Biochemist: The target is an anti-sigma factor antagonist from Leptospira.

Target sequence: MSGKERVVISLNYEVLNGDHENLRAFLNSHLEGSPSLVVLDLQEVQVLTSIALGALVAFANRLRSQGTRLETVNVSPKLLEIIKIVSLDQTLGIR

Starting minibinder: MTAEEIKAEIHKIIQEMLAKGEGKKLLEIIENMLMDNVDKSDDLEDAEIFVMTVLENVKERYN

Here is the predicted structure of the unmutated complex.
């Protein structure tokens, strides 16, 4: 249990391609300490399904409504291309 | 919105951008991803947020 200023969420295919409810719960469990910054780490993944991407956007909107900053890091070049095509790079705080 | 209403909005906005001469291949990728999300979503409120976020951003970027 931590009240961290900064939380890193490492995403992998197991959680991203699993049940959406589990993905949402996994993401939201990291907000327990009311962090000021959430960092999504995509180092282990190179593709996202439409459902996984939608879950990340919903999470981003929740963070925005709470005043919590979001950054997304270690995005592969191929995945970044898709994120930019669908114009979600600012929404997801791509760094 | 219902799934049918969300899909109609996707189709409407994509057709408007195609009529303006936006890149057809990119718009097909966007449309297919959005429709796929709606078809597979277990929460239409989340699907609507995702779809409208993308459509609004796409209109700003590609106009």
């Amino acid at each position: 249990m931590s009240g961290k200023e900064r939380v890193v969420i490492s995403l992998n295919y197991e959680v991203l391609n699993g049940d959406h409810e589990n993905l949402r719960a996994f993401l939201n469990s990291h907000l327990e300490g009311s962090p000021s910054l959430v960092v999504l780490d995509l180092q282990e993944v190179q593709v996202l399904t439409s459902i996984a991407l939608g879950a990340l956007v919903a999470f981003a909107n929740r963070l925005r409504s709470q005043g919590t900053r979001l950054e997304t890091v270690n995005v592969s070049p191929k995945l970044l291309e898709i994120i930019k095509i669908v114009s979600l790079d600012q929404t997801l705080g791509i760094r | 919105m219902t799934a049918e209403e969300i899909k109609a909005e996707i189709h409407k906005i994509i057709q408007e951008m195609l009529a303006k001469g936006e890149g057809k291949k990119l718009l097909e990728i966007i449309e297919n991803m959005l429709m796929d999300n709606v078809d597979k979503s277990d929460d239409l409120e989340d699907a609507e947020i995702f779809v409208m976020t993308v459509l609004e951003n796409v209109k700003e970027r590609y106009n």

Structural biologist: All the structures and outcomes here are computed rather than measured, with each design judged at its predicted interface.

Biochemist: The first trial makes K40F and R61L in the binder. What do the original residues touch, and what happens?

Structural biologist: Lys40 rests against target Ile51. Arg61 hydrogen-bonds to the target's Lys84 backbone, contacts its Ser87 and forms a salt bridge with its Asp89. The variant is a far poorer predicted binder, with no reliable placement. Leucine cannot make arginine's polar contacts, though either substitution could be responsible.

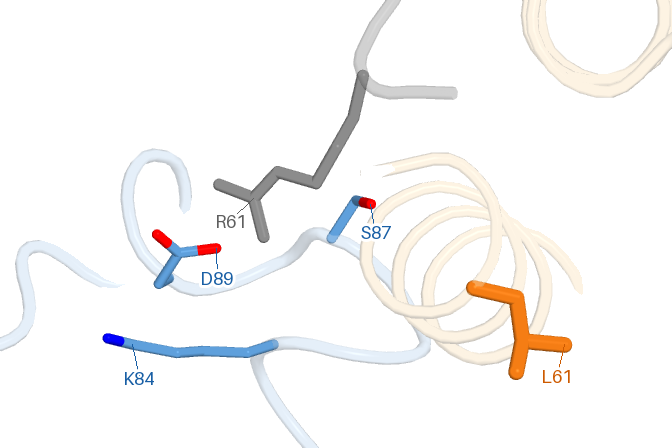
R61L overlaid on the baseline pose, with the old side chain gray, the new one orange, and target Lys84, Ser87 and Asp89 blue. In every panel, a dashed line is a polar contact in that particular model; only those that persist from model to model count as bonds in the text.

Biochemist: What about M33R, again on the starting design?

Structural biologist: Binder Met33 lies against target Ser50, Leu53 and Val86. The modelled interaction gets much weaker, and the binder's position becomes uncertain. This largely nonpolar patch probably offers little to compensate for burying a charge.

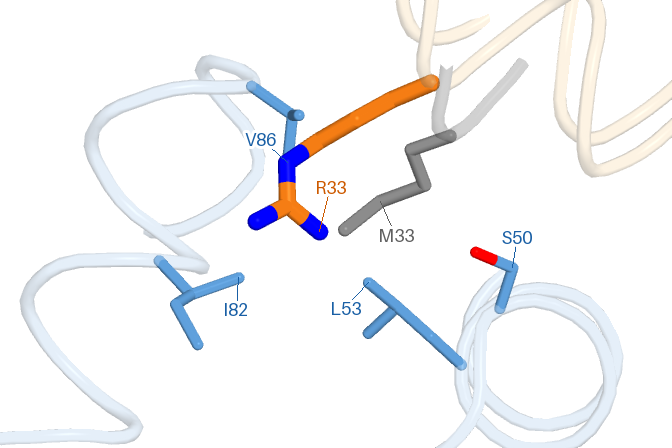
M33R beside target Ser50, Leu53, Ile82 and Val86.

Biochemist: And D46E with V54K, in the binder's third helix?

Structural biologist: Asp46 forms a salt bridge with target Arg24, while Val54 meets target Val86 and Leu88. The pair comes out far behind in the prediction, without a trustworthy pose. Lysine among hydrophobic side chains is a plausible cause, but this trial doesn't isolate it.

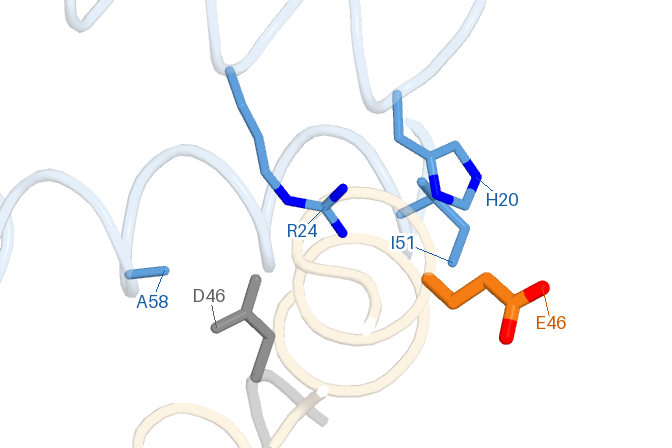
D46E overlaid on the baseline pose, near target His20, Arg24, Ile51 and Ala58.

Biochemist: How do D36T and R61K fare together?

Structural biologist: Binder Asp36 touches and hydrogen-bonds to target Ser50, and Arg61 reaches target Lys84, Ser87 and Asp89. Predicted binding is far poorer, and no dependable arrangement emerges. Threonine removes a carboxylate, and lysine has fewer hydrogen-bond donors than arginine, so either might undo polar contacts.

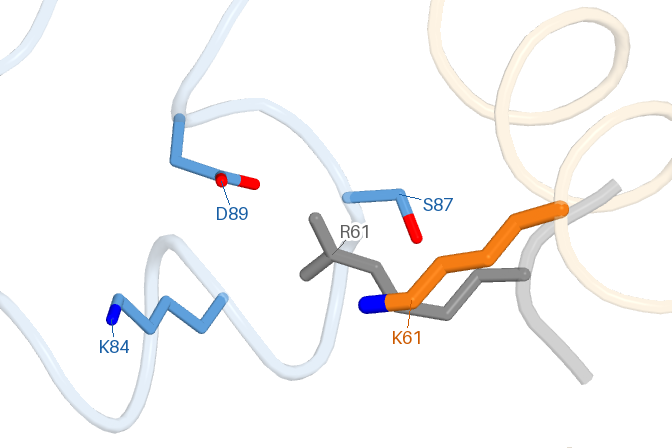
R61K with target Lys84, Ser87 and Asp89.

Biochemist: What does D36V do alone?

Structural biologist: It replaces that same partner of target Ser50, and the modelled interaction weakens sharply, leaving the new contacts uncertain. Valine's side chain cannot hydrogen-bond, which suggests that aspartate's polar group matters here.

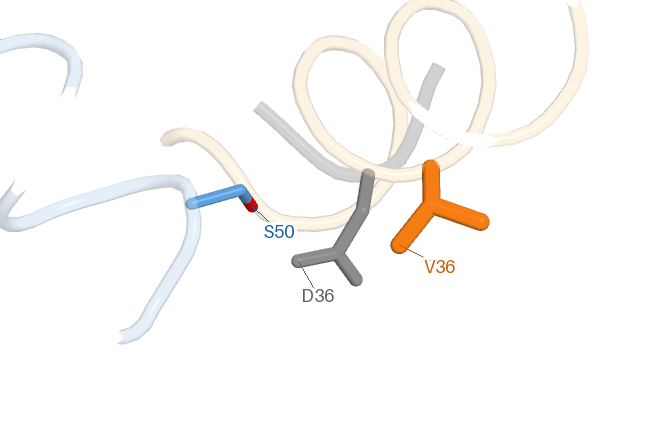
D36V next to target Ser50.

Biochemist: Next come I29L and N37Q, in the binder's second helix.

Structural biologist: Ile29 only grazes target Ile85. Asn37 hydrogen-bonds with target Ser50, involving the backbone of each. This is a much poorer predicted binder that cannot be placed reliably. Glutamine's extra length may spoil that close geometry, although the leucine could contribute.

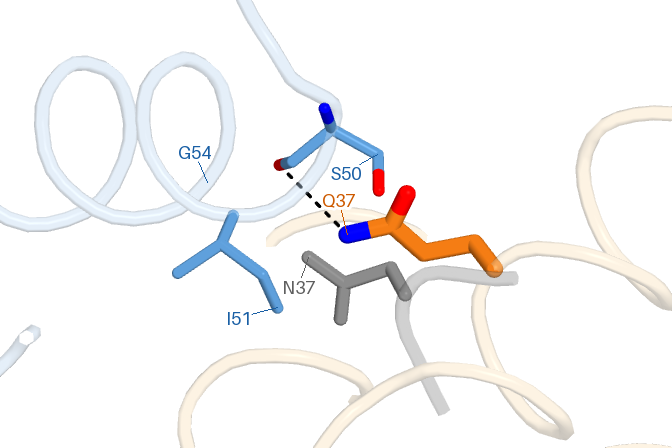
N37Q near target Ser50, Ile51 and Gly54.

Biochemist: What happens with V54M by itself?

Structural biologist: Binder Val54 sits against target Val86 and Leu88. The variant falls far behind in the prediction. Methionine keeps both contacts, but binder Ile30 loses target Ile85 and Val86, and binder Met33 loses target Ser50. Meanwhile, binder Asp42, Asp43 and Asp46 gain contacts with target Glu21, Arg24 and Ala58, respectively. Methionine seems to shift the binder at the expense of its second helix.

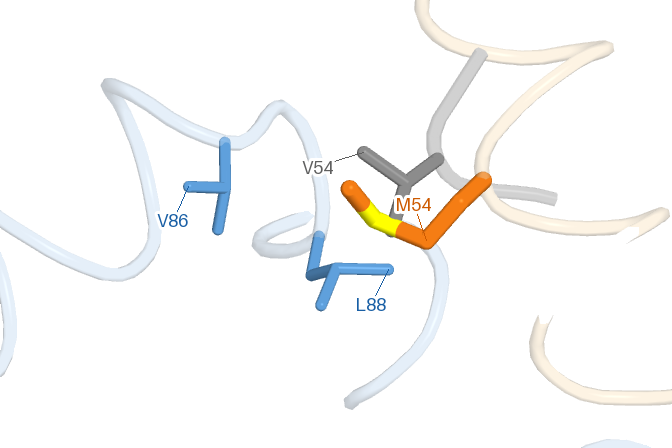
V54M against target Val86 and Leu88.

Biochemist: And D46E combined with I49E?

Structural biologist: Binder Asp46 pairs with target Arg24, and Ile49 leans on target Asn61. The modelled interaction gets stronger, making this the new baseline. Glu46 keeps the salt bridge, both glutamates reach target Ala58, and Glu49 adds a hydrogen bond to its contact with Asn61. Binder Asn37 also settles against target Ser50. Glutamate may suit this surface by offering a carbon stem for packing and a polar tip, though the credit belongs to the pair.

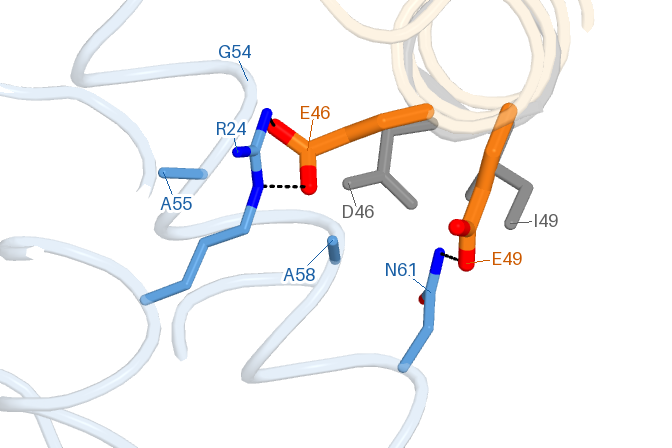
D46E and I49E with target Arg24, Ala58 and Asn61.

Biochemist: With both glutamates carried forward, what do M33W and N37W do?

Structural biologist: Binder Met33 covers target Ser50, Leu53 and Val86, and Asn37 bonds to the same serine. The result is a far poorer predicted binder with no convincing pose. Two large indole rings probably crowd this closely fitted region.

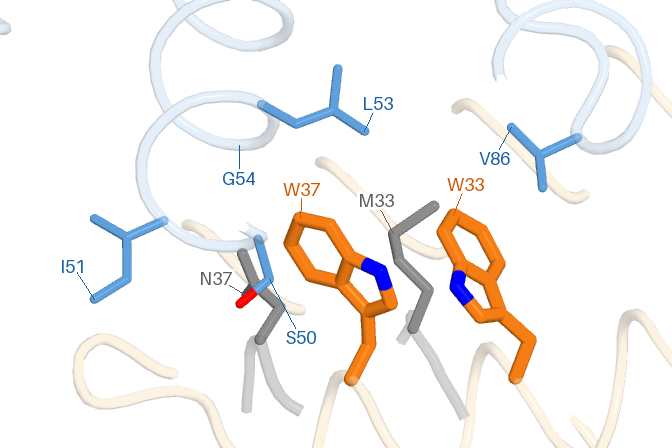
M33W and N37W around target Ser50, Ile51, Leu53 and Val86.

Biochemist: How about M33F with N57R?

Structural biologist: Met33 occupies that same patch, while binder Asn57 touches target Ser87 and hydrogen-bonds to its backbone and to target Thr91. The pair trails the baseline badly in the prediction, and its placement is unresolved. A rigid ring may fit less well than flexible methionine, or arginine may overshoot asparagine's partners.

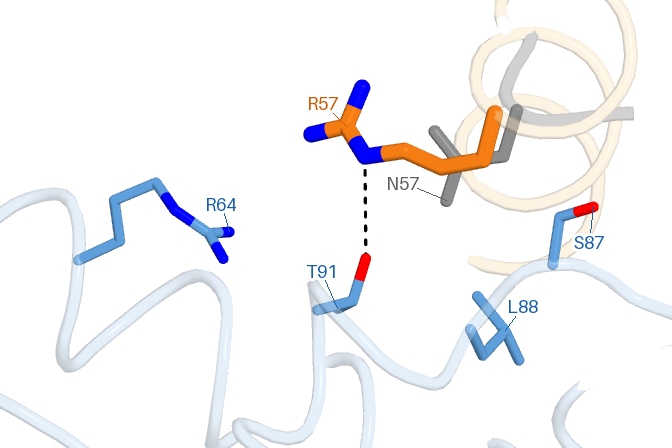
N57R among target Arg64, Ser87, Leu88 and Thr91.

Biochemist: What comes of L26W and V54Y?

Structural biologist: Binder Leu26 contacts target Ile85, and Val54 contacts target Val86 and Leu88. The modelled interaction is about unchanged, so the baseline stays. Trp26 only brushes Ile85, and Tyr54 lies against target Val86 and Ser87. Binder Phe50 picks up Leu88, while binder Asn57 and Arg61 lose their packing against Ser87, and Arg61 its bond to target Lys84. Gains may offset losses, and size alone seems not to explain the V54M result.

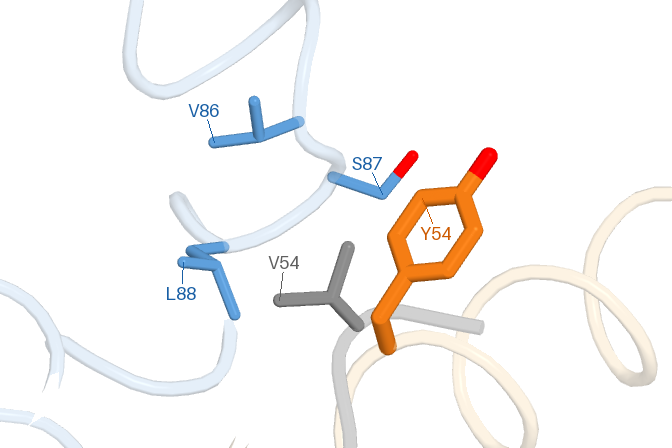
V54Y beside target Val86, Ser87 and Leu88.

Biochemist: And the single substitution F50W?

Structural biologist: Binder Phe50 nestles against target Leu53, Gly54 and Val57. The modelled interaction becomes far weaker, with no reliable pose. The shallow space over the glycine may accommodate a phenyl ring but not the larger indole.

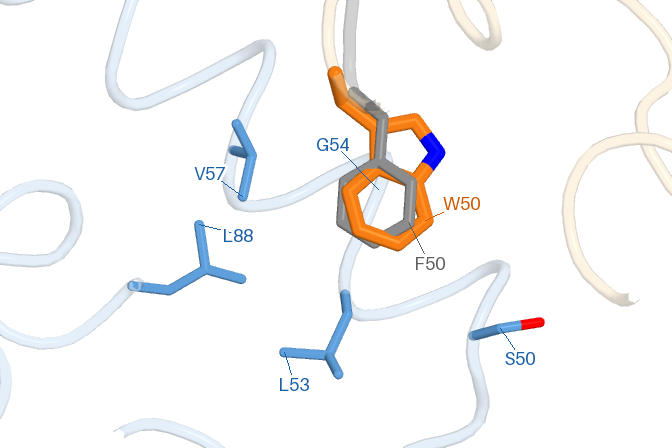
F50W with target Leu53, Gly54, Val57 and Leu88.

Biochemist: What does E49Q change?

Structural biologist: Binder Glu49 touches target Ala58 and Asn61, hydrogen-bonding to the latter. The variant comes out roughly level in the prediction, and the baseline keeps glutamate. Gln49 retains only the packing against Asn61, and binder Met33 loses target Leu53. Neither the charge nor that hydrogen bond therefore appears essential.

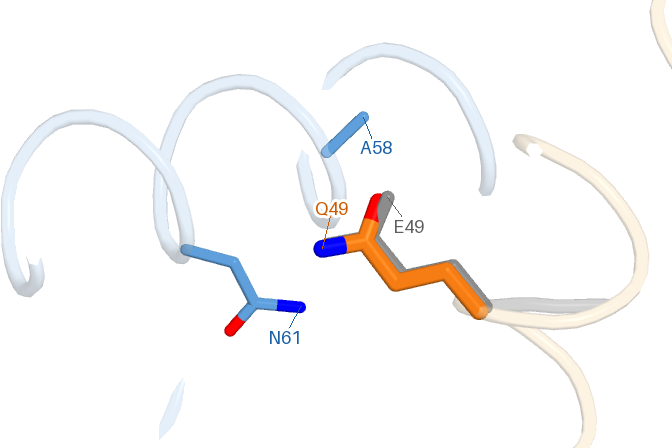
E49Q near target Ala58 and Asn61.

Biochemist: How does D43P do alongside R61K?

Structural biologist: Asp43, in a binder loop, has marginal contact with target Arg24, while Arg61 engages target Lys84, Ser87 and Asp89. This makes a much poorer predicted binder, of uncertain orientation. Proline could distort the loop. Every trial replacing Arg61 so far also fares badly, though each includes another substitution.

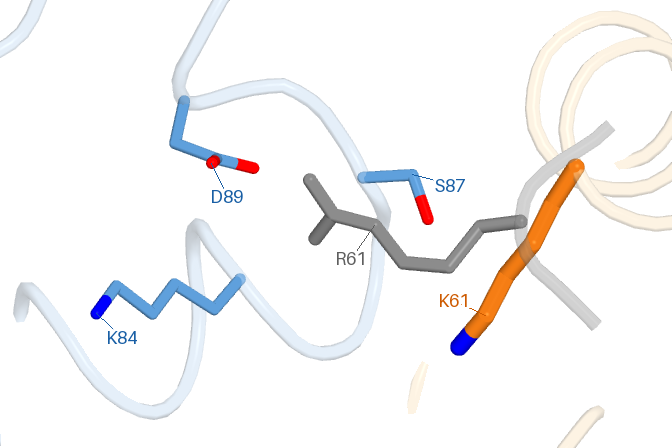
R61K overlaid on the baseline pose, with target Lys84, Ser87 and Asp89.

Biochemist: What about V58I?

Structural biologist: Binder Val58 skims target Ile85, Val86 and Ser87. Predicted binding stays about the same, and valine is retained. Ile58 lightly touches Val86 and Ser87. Binder Arg61 gains a hydrogen bond to Ser87, while binder Tyr62 loses one to the Ile85 backbone. This peripheral position probably has room for an extra carbon.

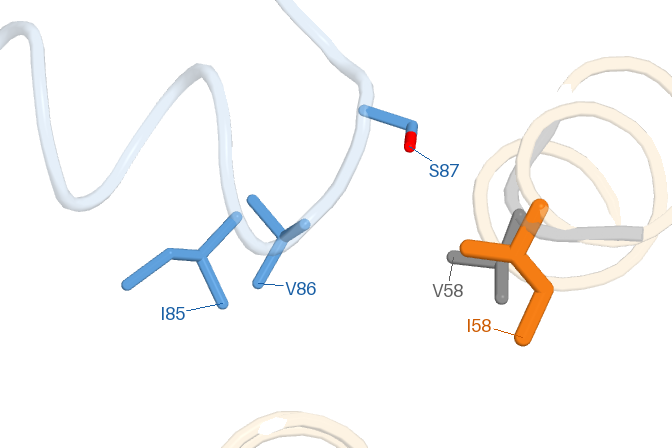
V58I alongside target Ile85, Val86 and Ser87.

Biochemist: And T53H together with V54M?

Structural biologist: Binder Thr53 rests on target Val57 and hydrogen-bonds to target Asn61, and Val54 meets target Val86 and Leu88. The modelled interaction gets much weaker, and the contacts cannot be assigned with confidence. V54M is unfavorable alone on the earlier baseline, so histidine's share is unclear.

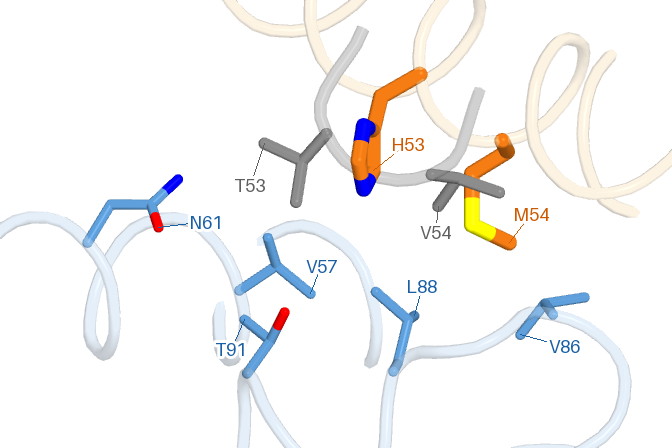
T53H and V54M with target Val57, Asn61, Val86 and Leu88.

Biochemist: What happens with I30T?

Structural biologist: Ile30, in the binder's second helix, lies against target Ile85 and Val86. The variant comes out ahead in the prediction and becomes the baseline. Thr30 still touches Val86 and now hydrogen-bonds to the Ile85 backbone, while binder Tyr62 loses its bond there. Binder Phe50 gains target Leu88, and Arg61 bonds to target Ser87. Threonine probably fits because it satisfies a backbone polar group while preserving some packing.

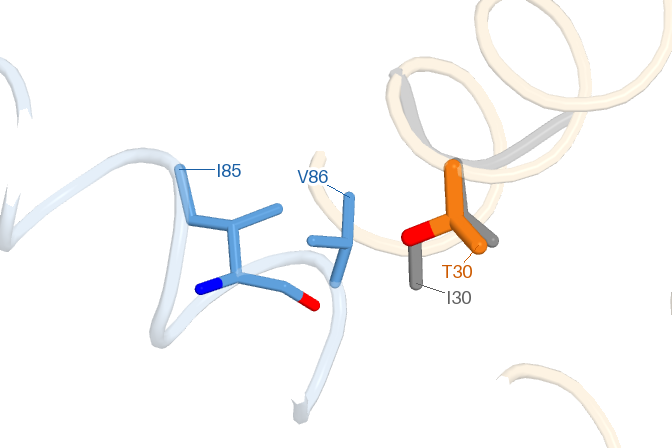
I30T beside target Ile85 and Val86.

Biochemist: Which design is best overall?

Structural biologist: The one carrying I30T, D46E and I49E, a far better predicted binder than the start, with a confidently modelled interface.

Its sequence: MTAEEIKAEIHKIIQEMLAKGEGKKLLEITENMLMDNVDKSDDLEEAEEFVMTVLENVKERYN

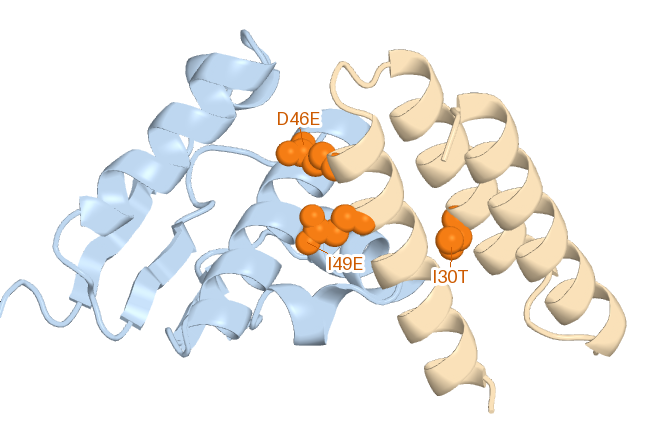
The final complex, with the target pale blue, the binder pale orange, and the I30T, D46E and I49E side chains as orange spheres.

Biochemist: So what does this target want from a binder?

Structural biologist: The predictions favor a closely fitted hydrophobic center, with binder Met33, Phe50 and Val54 covering target Leu53, Gly54, Val57, Val86 and Leu88.

Around it, they favor polar side chains of suitable reach. Binder Asp36 and Asn37 hold target Ser50, and a small hydroxyl-bearing residue at binder position 30 meets the target's Ile85 backbone. Binder Asn57 bonds to target Ser87 and Thr91, and Arg61 to the target backbone at Lys84 and Ile85. Glutamates at binder positions 46 and 49 together suit target Arg24, Ala58 and Asn61, with glutamine about as good at 49.

In the binder, the predictions argue most directly against arginine at 33, valine at 36, tryptophan at 50 and methionine at 54. Paired substitutions also suggest caution about enlarging Asn37 or Asn57, putting a charge at 54, or replacing Arg61. Extra bulk is tolerated at 58, and at 26 and 54 together as tryptophan and tyrosine, but brings no predicted gain.